Nanobody mutants against a MoaD/ThiS family protein

A glutamate on a helix of the target, a MoaD/ThiS family protein, was the landmark of this binding site. Around it lay more glutamates, several arginines and a glycine-proline-threonine loop.

Target sequence: MAEVRFLGAIRKAAGMATFGIDAASVEELLERLRRLMGAAFQEFVFQGEEIQRDVEVAVNGRRISFLGGPTSALSPFDQVTLSINGLRGFPGASSSADDADRYG

Starting nanobody: EVQLVESGGGVVQPGGSLRLSCAASGFTVSHRGMYWYRQAAGIERELIASIFSAGNIDQVDSVKGRFTISRDNSENTMYLQMNSLRAEDTGLYYCATLNWTGTTISRVWGQGTLVTVSS

Computed backbone of the complex, before any changes:
């Protein structure tokens, strides 16, 4: 089971810091998150069926654009990080409680 | 260029069967996730079945046990075998796949094939 870590504003939208999920690839993980997470998360992270363009996805600290894109393989115990790359990621766009995550 | 063409829709009685095809070009069907969606009149399009690049499958509860998603690499085609069809299965059926450029991930859609279940 991979562990998804929600950073910054995404953490507030998710209502949790982490979420364990069974997925063999990033594409599967994203599709399962779209189905399983609540409306606030769906509206913040997705635009309909598509992930928002400023959402950054990384596996064990490496962006998927450096791996194999959305078909990048996942193993058990991998960490998948979701964060916002841009203005929506700043504390003023979400909540001050999430400020500590921007430096981690 | 990534393209998808659905076929196999038609009119069928309740309890009947249909097999939908999604012919792919511009990529290999086993190299990325592929999806079936349906859209009933006046309702948003909904995902009903997925086959991921690794071959694992996910389906919504309403079609589980009745529909089977598969792919044939030699024909570069994904299929949806639909059994025990019900009136509520009526709608436009779309296939889709992922497309991406750098960090941007989107979906490419086919034009849809109509399935009508009526007595």
């Amino acid at each position: 089971m991979a562990e998804v870590r929600f950073l910054g504003a995404i953490r507030k939208a998710a209502g949790m810091a982490t979420f364990g999920i069974d997925a063999a690839s990033v594409e599967e993980l994203l599709e399962r998150l779209r189905r399983l997470m609540g409306a606030a998360f769906q509206e913040f992270v997705f635009q309909g069926e598509e992930i928002q363009r400023d959402v950054e996805v990384a596996v064990n600290g490496r962006r998927i654009s450096f791996l194999g894109g959305p078909t990048s393989a996942l193993s058990p115990f991998d960490q998948v990080t979701l964060s916002i790359n841009g203005l929506r990621g700043f504390p003023g766009a979400s909540s001050s409680a999430d400020d500590a995550d921007r430096y981690g | 260029e990534v393209q998808l063409v659905e076929s196999g829709g038609g009119v069928v009685q309740p309890g009947g069967s249909l097999r939908l095809s999604c012919a792919a070009s511009g990529f290999t069907v086993s190299h990325r996730g592929m999806y079936w969606y349906r859209q009933a009149a006046g309702i948003e399009r909904e995902l009903i079945a997925s086959i991921f690049s690794a071959g694992n499958i996910d389906q919504v509860d309403s079609v589980k046990g009745r529909f089977t998603i598969s792919r044939d690499n030699s024909e570069n085609t994904m299929y949806l075998q639909m059994n025990s069809l019900r009136a509520e299965d009526t709608g436009l059926y779309y296939c889709a796949t992922l497309n991406w450029t750098g960090t941007t991930i989107s979906r490419v859609w086919g034009q849809g094939t109509l399935v009508t279940v009526s007595s």

All structures and changes in binding described here came from computation, and none was measured. Each mutant was compared with the template, meaning the best design at that point. Mutations were always in the binder, which is numbered sequentially rather than by an antibody scheme.

With Ser106→Arg in CDR3, the predicted hold of the binder on the target loosened. Neither the starting design nor this mutant could be placed reliably on the target, so no contacts explained the difference. The start remained the template.

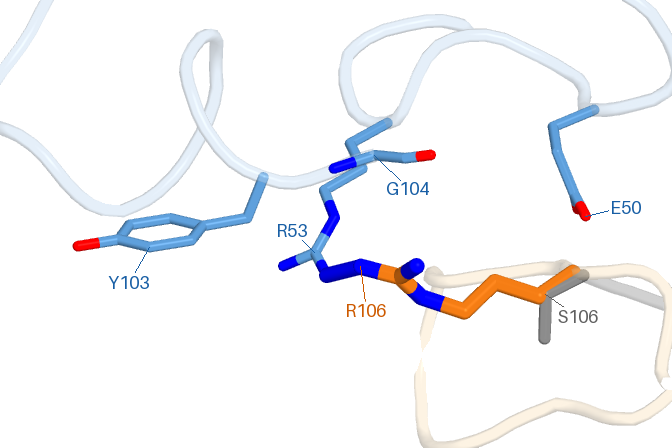
Ser106→Arg, with the old side chain in gray, the new one in orange, and target Glu50, Arg53, Tyr103 and Gly104 in blue. Dashes in these pictures mark polar contacts in a single prediction; the description keeps to bonds found in a majority of the models.

The His31→Asp mutant, in CDR1, was a keeper, predicted to bind better, and became the template. The binder now settled into a defined pose, in which Asp31 only grazed target Thr71. So faint a contact did not account for the gain.

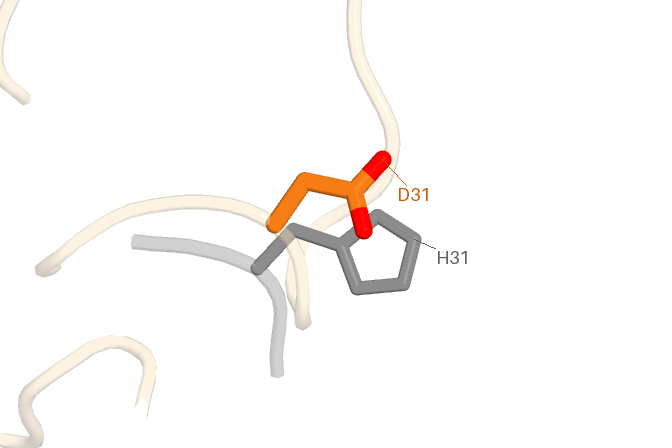
His31→Asp, with no target residue near enough to be drawn.

Computed affinity following Asp58→Thr in CDR2 turned out far lower. Asp58 had formed a salt bridge with Arg35 on the target helix, and the mutant had no dependable pose. Threonine is neutral, so the loss of that charge pair was the likely cause.

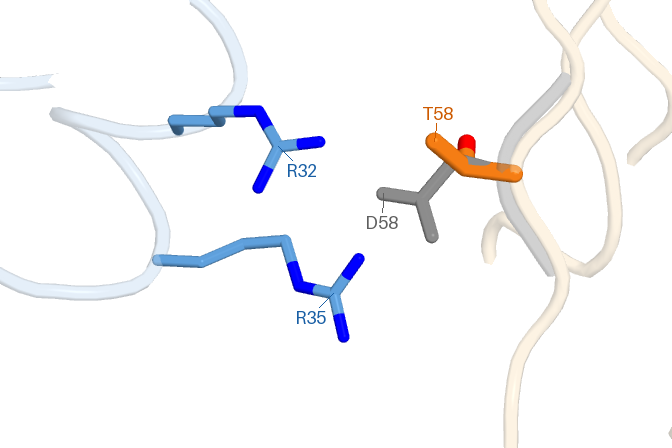
Asp58→Thr laid onto the template's pose, with target Arg32 and Arg35.

With Asp31→Glu, the models suggested that the binder might well bind much as before. Glutamate brushed target Thr71 as aspartate had, and binder Ser106 came to rest against target Glu50 without clear benefit. The length of the acidic side chain seemed to matter little, and the template kept Asp31.

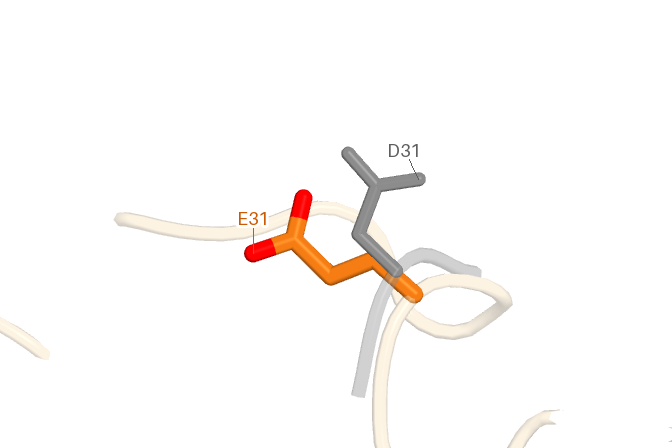
Asp31→Glu, with no target residue within drawing range.

The binder with Gly33→Tyr in CDR1 was predicted to underperform the template by a wide margin. The backbone of Gly33 had hydrogen-bonded to target Glu27, the landmark glutamate, whereas the mutant could not be placed with confidence. Such a close backbone approach probably left no room for an aromatic ring.

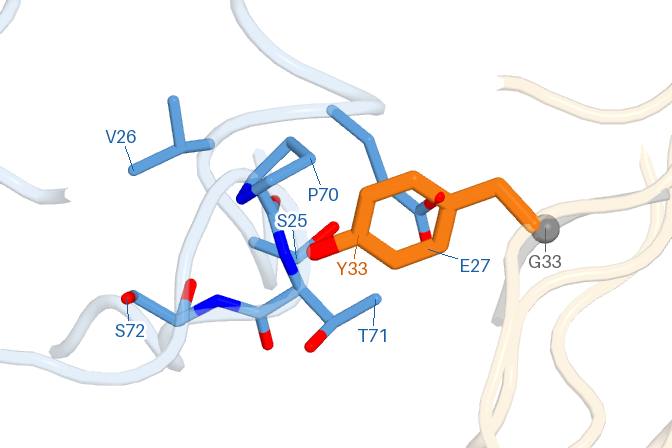
Gly33→Tyr laid onto the template's pose, with target residues including Ser25, Glu27, Pro70 and Thr71.

With Arg107→Asn in CDR3, the modelled hold loosened greatly. Arg107 had made a salt bridge with target Glu31, lain against target Glu50 and hydrogen-bonded to it through the backbone. No reliable pose remained afterward. Asparagine, shorter and uncharged, presumably could not link these acidic parts of the helix and loop.

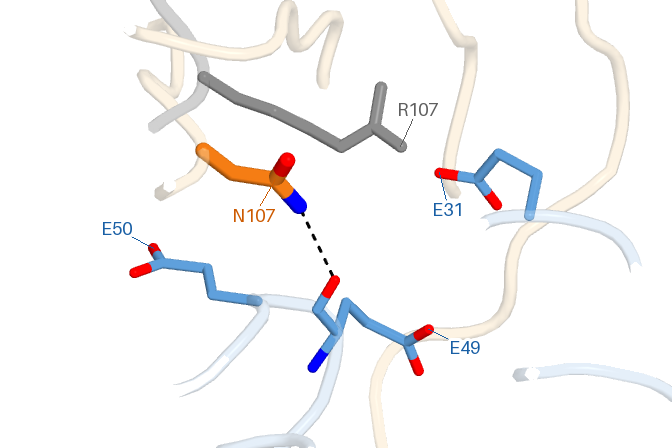
Arg107→Asn, with target Glu31, Glu49 and Glu50.

The Gly102→Lys mutant, in CDR3, was dropped, as it was predicted to bind far worse. Gly102 had only skimmed target Ser65, yet with lysine the pose became uncertain. That contact explained little, though the CDR may have needed glycine's small size or backbone freedom.

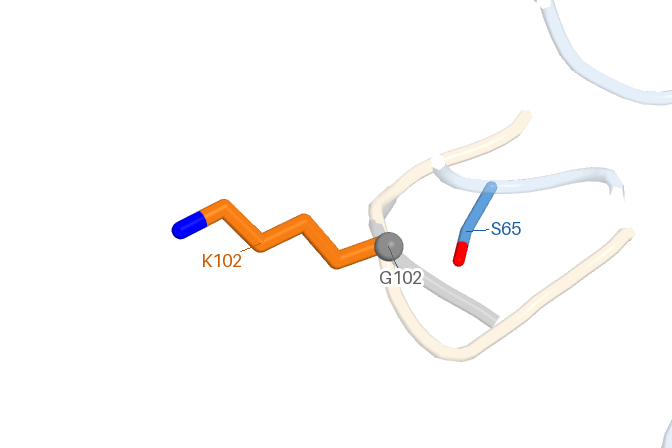
Gly102→Lys, with target Ser65.

Predicted affinity following Asn56→Leu in CDR2 came out much lower. Asn56 had hydrogen-bonded to target Glu28, and the mutant lacked a clear binding mode. Leucine is similar in size but has no polar group, so it probably left that carboxylate without a partner.

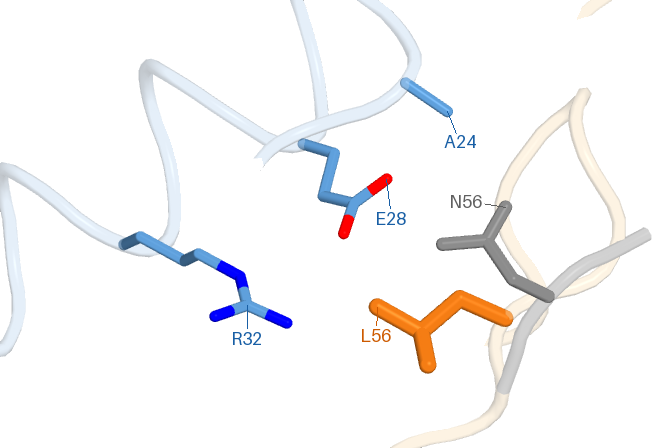
Asn56→Leu, with target Ala24, Glu28 and Arg32.

With Trp100→Ile in CDR3, the binder was expected to bind far less avidly. Trp100 had lain across Gly69, Pro70 and Thr71 of the target loop, while the mutant found no convincing position. A broad, flat indole stacks well on proline and exposed backbone, a surface that the smaller, branched isoleucine probably could not cover.

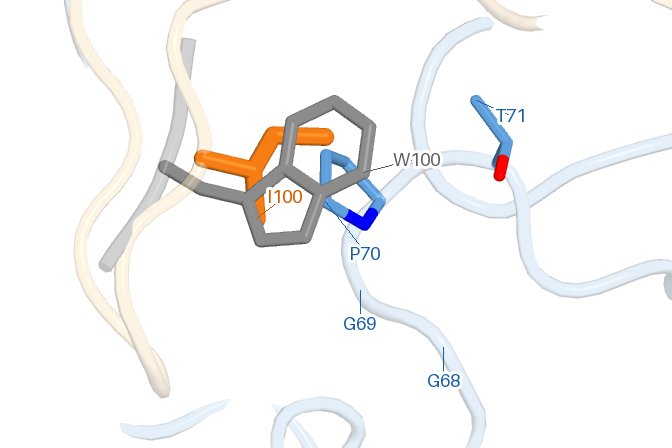
Trp100→Ile laid onto the template's pose, with target Gly68, Gly69, Pro70 and Thr71.

The binder with Ser53→Asp in CDR2 fell far short of the template in predicted binding. Ser53 had hydrogen-bonded to target Glu27 through both backbone and side chain, and had rested against target Thr71. The mutant had no trustworthy pose, plausibly because its new carboxylate repelled that glutamate.

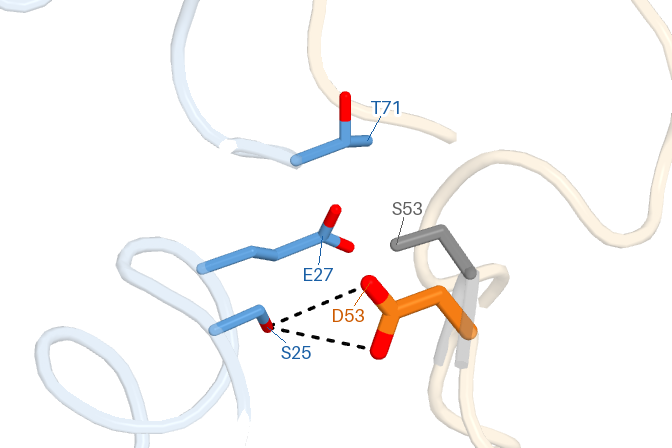
Ser53→Asp, with target Ser25, Glu27 and Thr71.

With Ser106→Arg, this time on the template carrying Asp31, the predicted hold tightened, and the mutant became the template. Serine had scarcely reached target Glu50, whereas arginine lay against target Arg53. Their charges were alike, but arginines can stack, and nearby target glutamates may have offset the repulsion. The same mutation had ranked worse on the starting design, which suggested that it helped only once the binder had a settled pose.

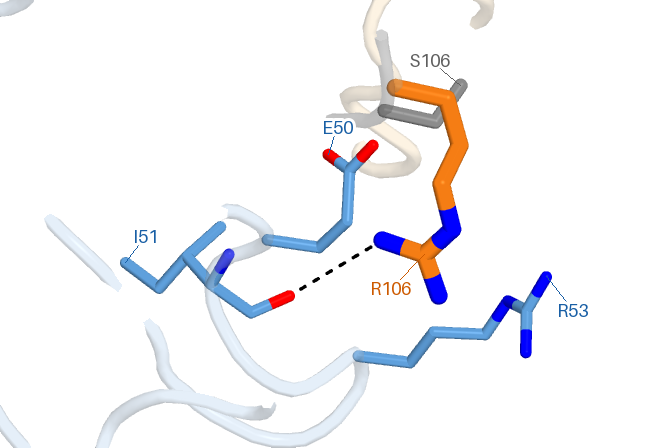
Ser106→Arg, with target Glu50, Ile51 and Arg53.

The Gly33→Ser mutant was discarded, with far worse computed binding. The pose that had brought the Gly33 backbone to target Glu27 was no longer well supported. Since even serine fared badly, as tyrosine had, the position appeared to need glycine, for either space or backbone shape.

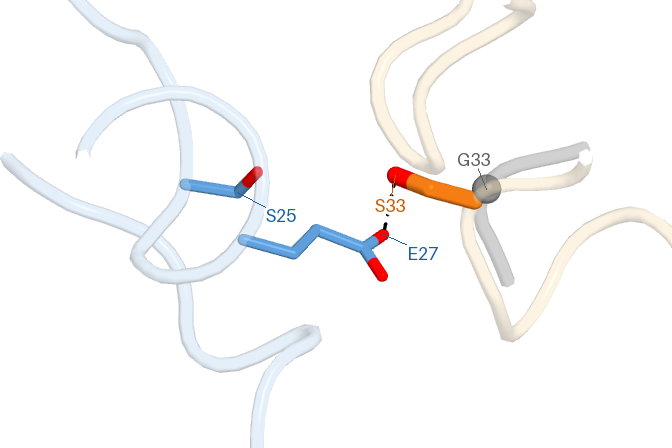
Gly33→Ser, with target Ser25 and Glu27.

Modelled affinity following Gly102→Asp was far lower. The light contact with target Ser65 gave way to an unresolved pose. An acid had now done poorly where a base had too, which argued against the sign of the charge as the cause.

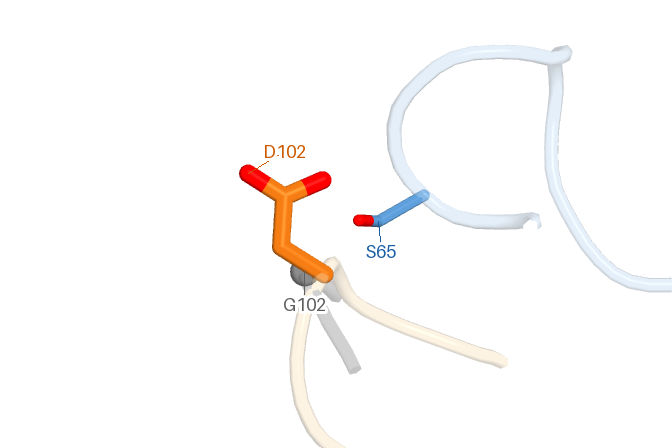
Gly102→Asp, with target Ser65.

With Gly102→Arg, the binder was predicted to bind much less avidly. Again a glancing contact with target Ser65 was replaced by no dependable placement. A need for glycine in this part of CDR3 would fit all three substitutions, although no small neutral residue was tested.

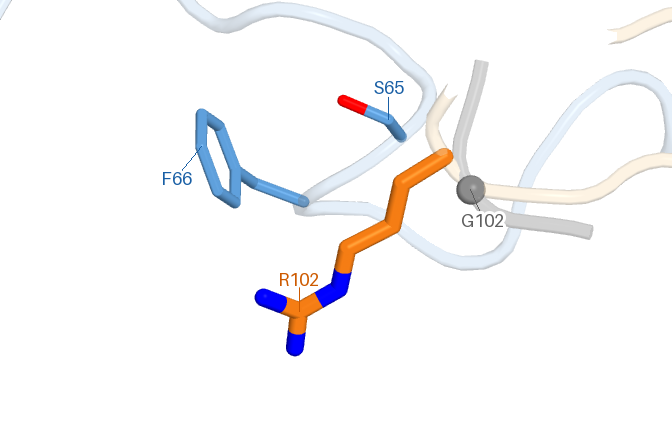
Gly102→Arg, with target Ser65 and Phe66.

The binder with Asn56→Asp badly underperformed the template in the predictions. Asparagine had offered a hydrogen bond to target Glu28, and the aspartate mutant could not be positioned reliably. Aspartate keeps the shape but, like leucine, lacks a side-chain donor, and its charge probably added repulsion.

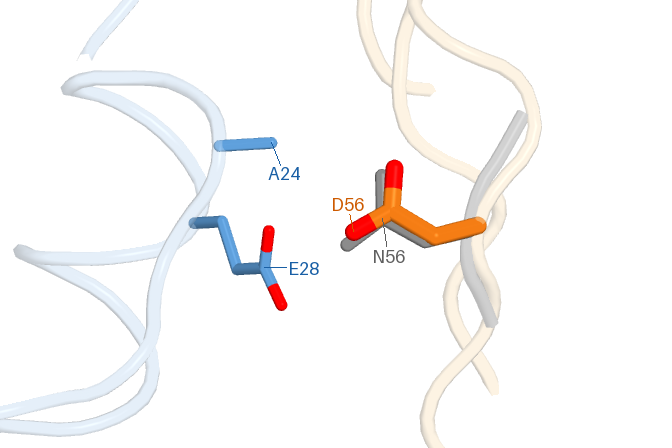
Asn56→Asp laid onto the template's pose, with target Ala24 and Glu28.

With Ser53→Asn, the computed hold tightened greatly, and the mutation was kept. Asn53 gave up serine's hydrogen bonds to target Glu27 and only brushed target Ser25 and Thr71, so its own contacts did not explain the result. Elsewhere, binder Tyr35 gained packing against target Glu27 and Glu31, and binder Asn56 against target Glu28. The neutral amide may have let the binder sit better on the helix without the repulsion expected of aspartate.

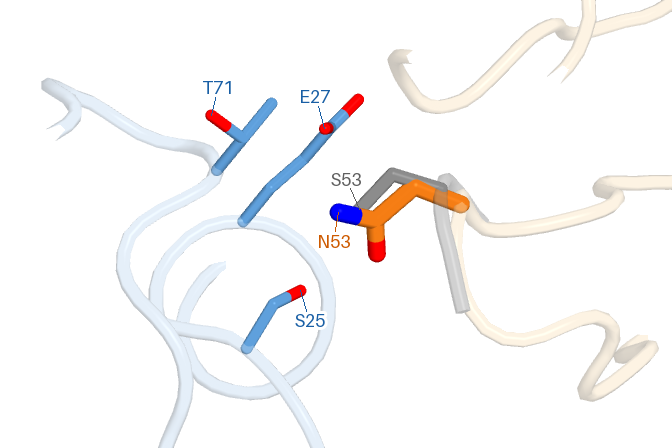
Ser53→Asn, with target Ser25, Glu27 and Thr71.

The best design overall was His31→Asp + Ser53→Asn + Ser106→Arg. It ranked far above the start in predicted binding, and its interface was modelled with moderate confidence.

Final nanobody: EVQLVESGGGVVQPGGSLRLSCAASGFTVSDRGMYWYRQAAGIERELIASIFNAGNIDQVDSVKGRFTISRDNSENTMYLQMNSLRAEDTGLYYCATLNWTGTTIRRVWGQGTLVTVSS

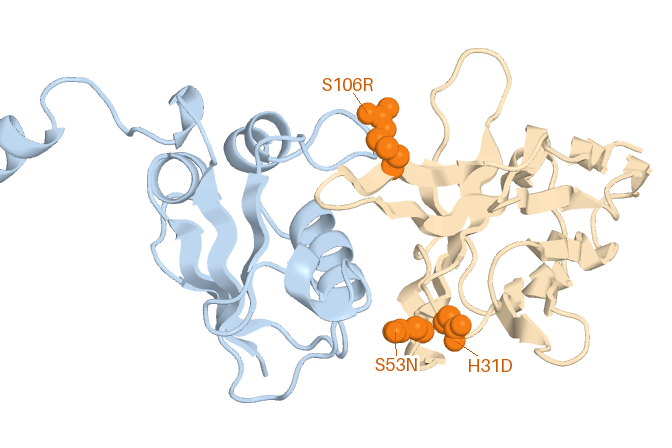
The whole final complex, with the target in pale blue, the binder in pale orange and the side chains that differ from the start as orange spheres.

Against the target helix, the predictions favored hydrogen-bond donors and complementary charges. Binder Gly33 and Tyr35 bonded to target Glu27, Asn56 bonded to target Glu28, and Arg107 paired with target Glu31. Binder Asp58 supplied an acid for the target's arginines, meeting Arg35 in an earlier template and Arg32 in the final design. The target loop around Pro70 suited a large aromatic, binder Trp100, supported by Leu98 and Ile105. Binder Phe52 lay on the helix, and framework Tyr37 and Trp109 met target Glu49, though these, like Tyr35, Leu98 and Ile105, were never varied.

Around those contacts, the predictions favored a binder with either acid at position 31, asparagine at 53 and, with Asp31 in place, arginine at 106. They weighed against replacing the glycines at 33 and 102, putting an acid at 53 or 56 beside the target's glutamates, removing the donor at 56, shrinking Trp100, or neutralizing Asp58 or Arg107.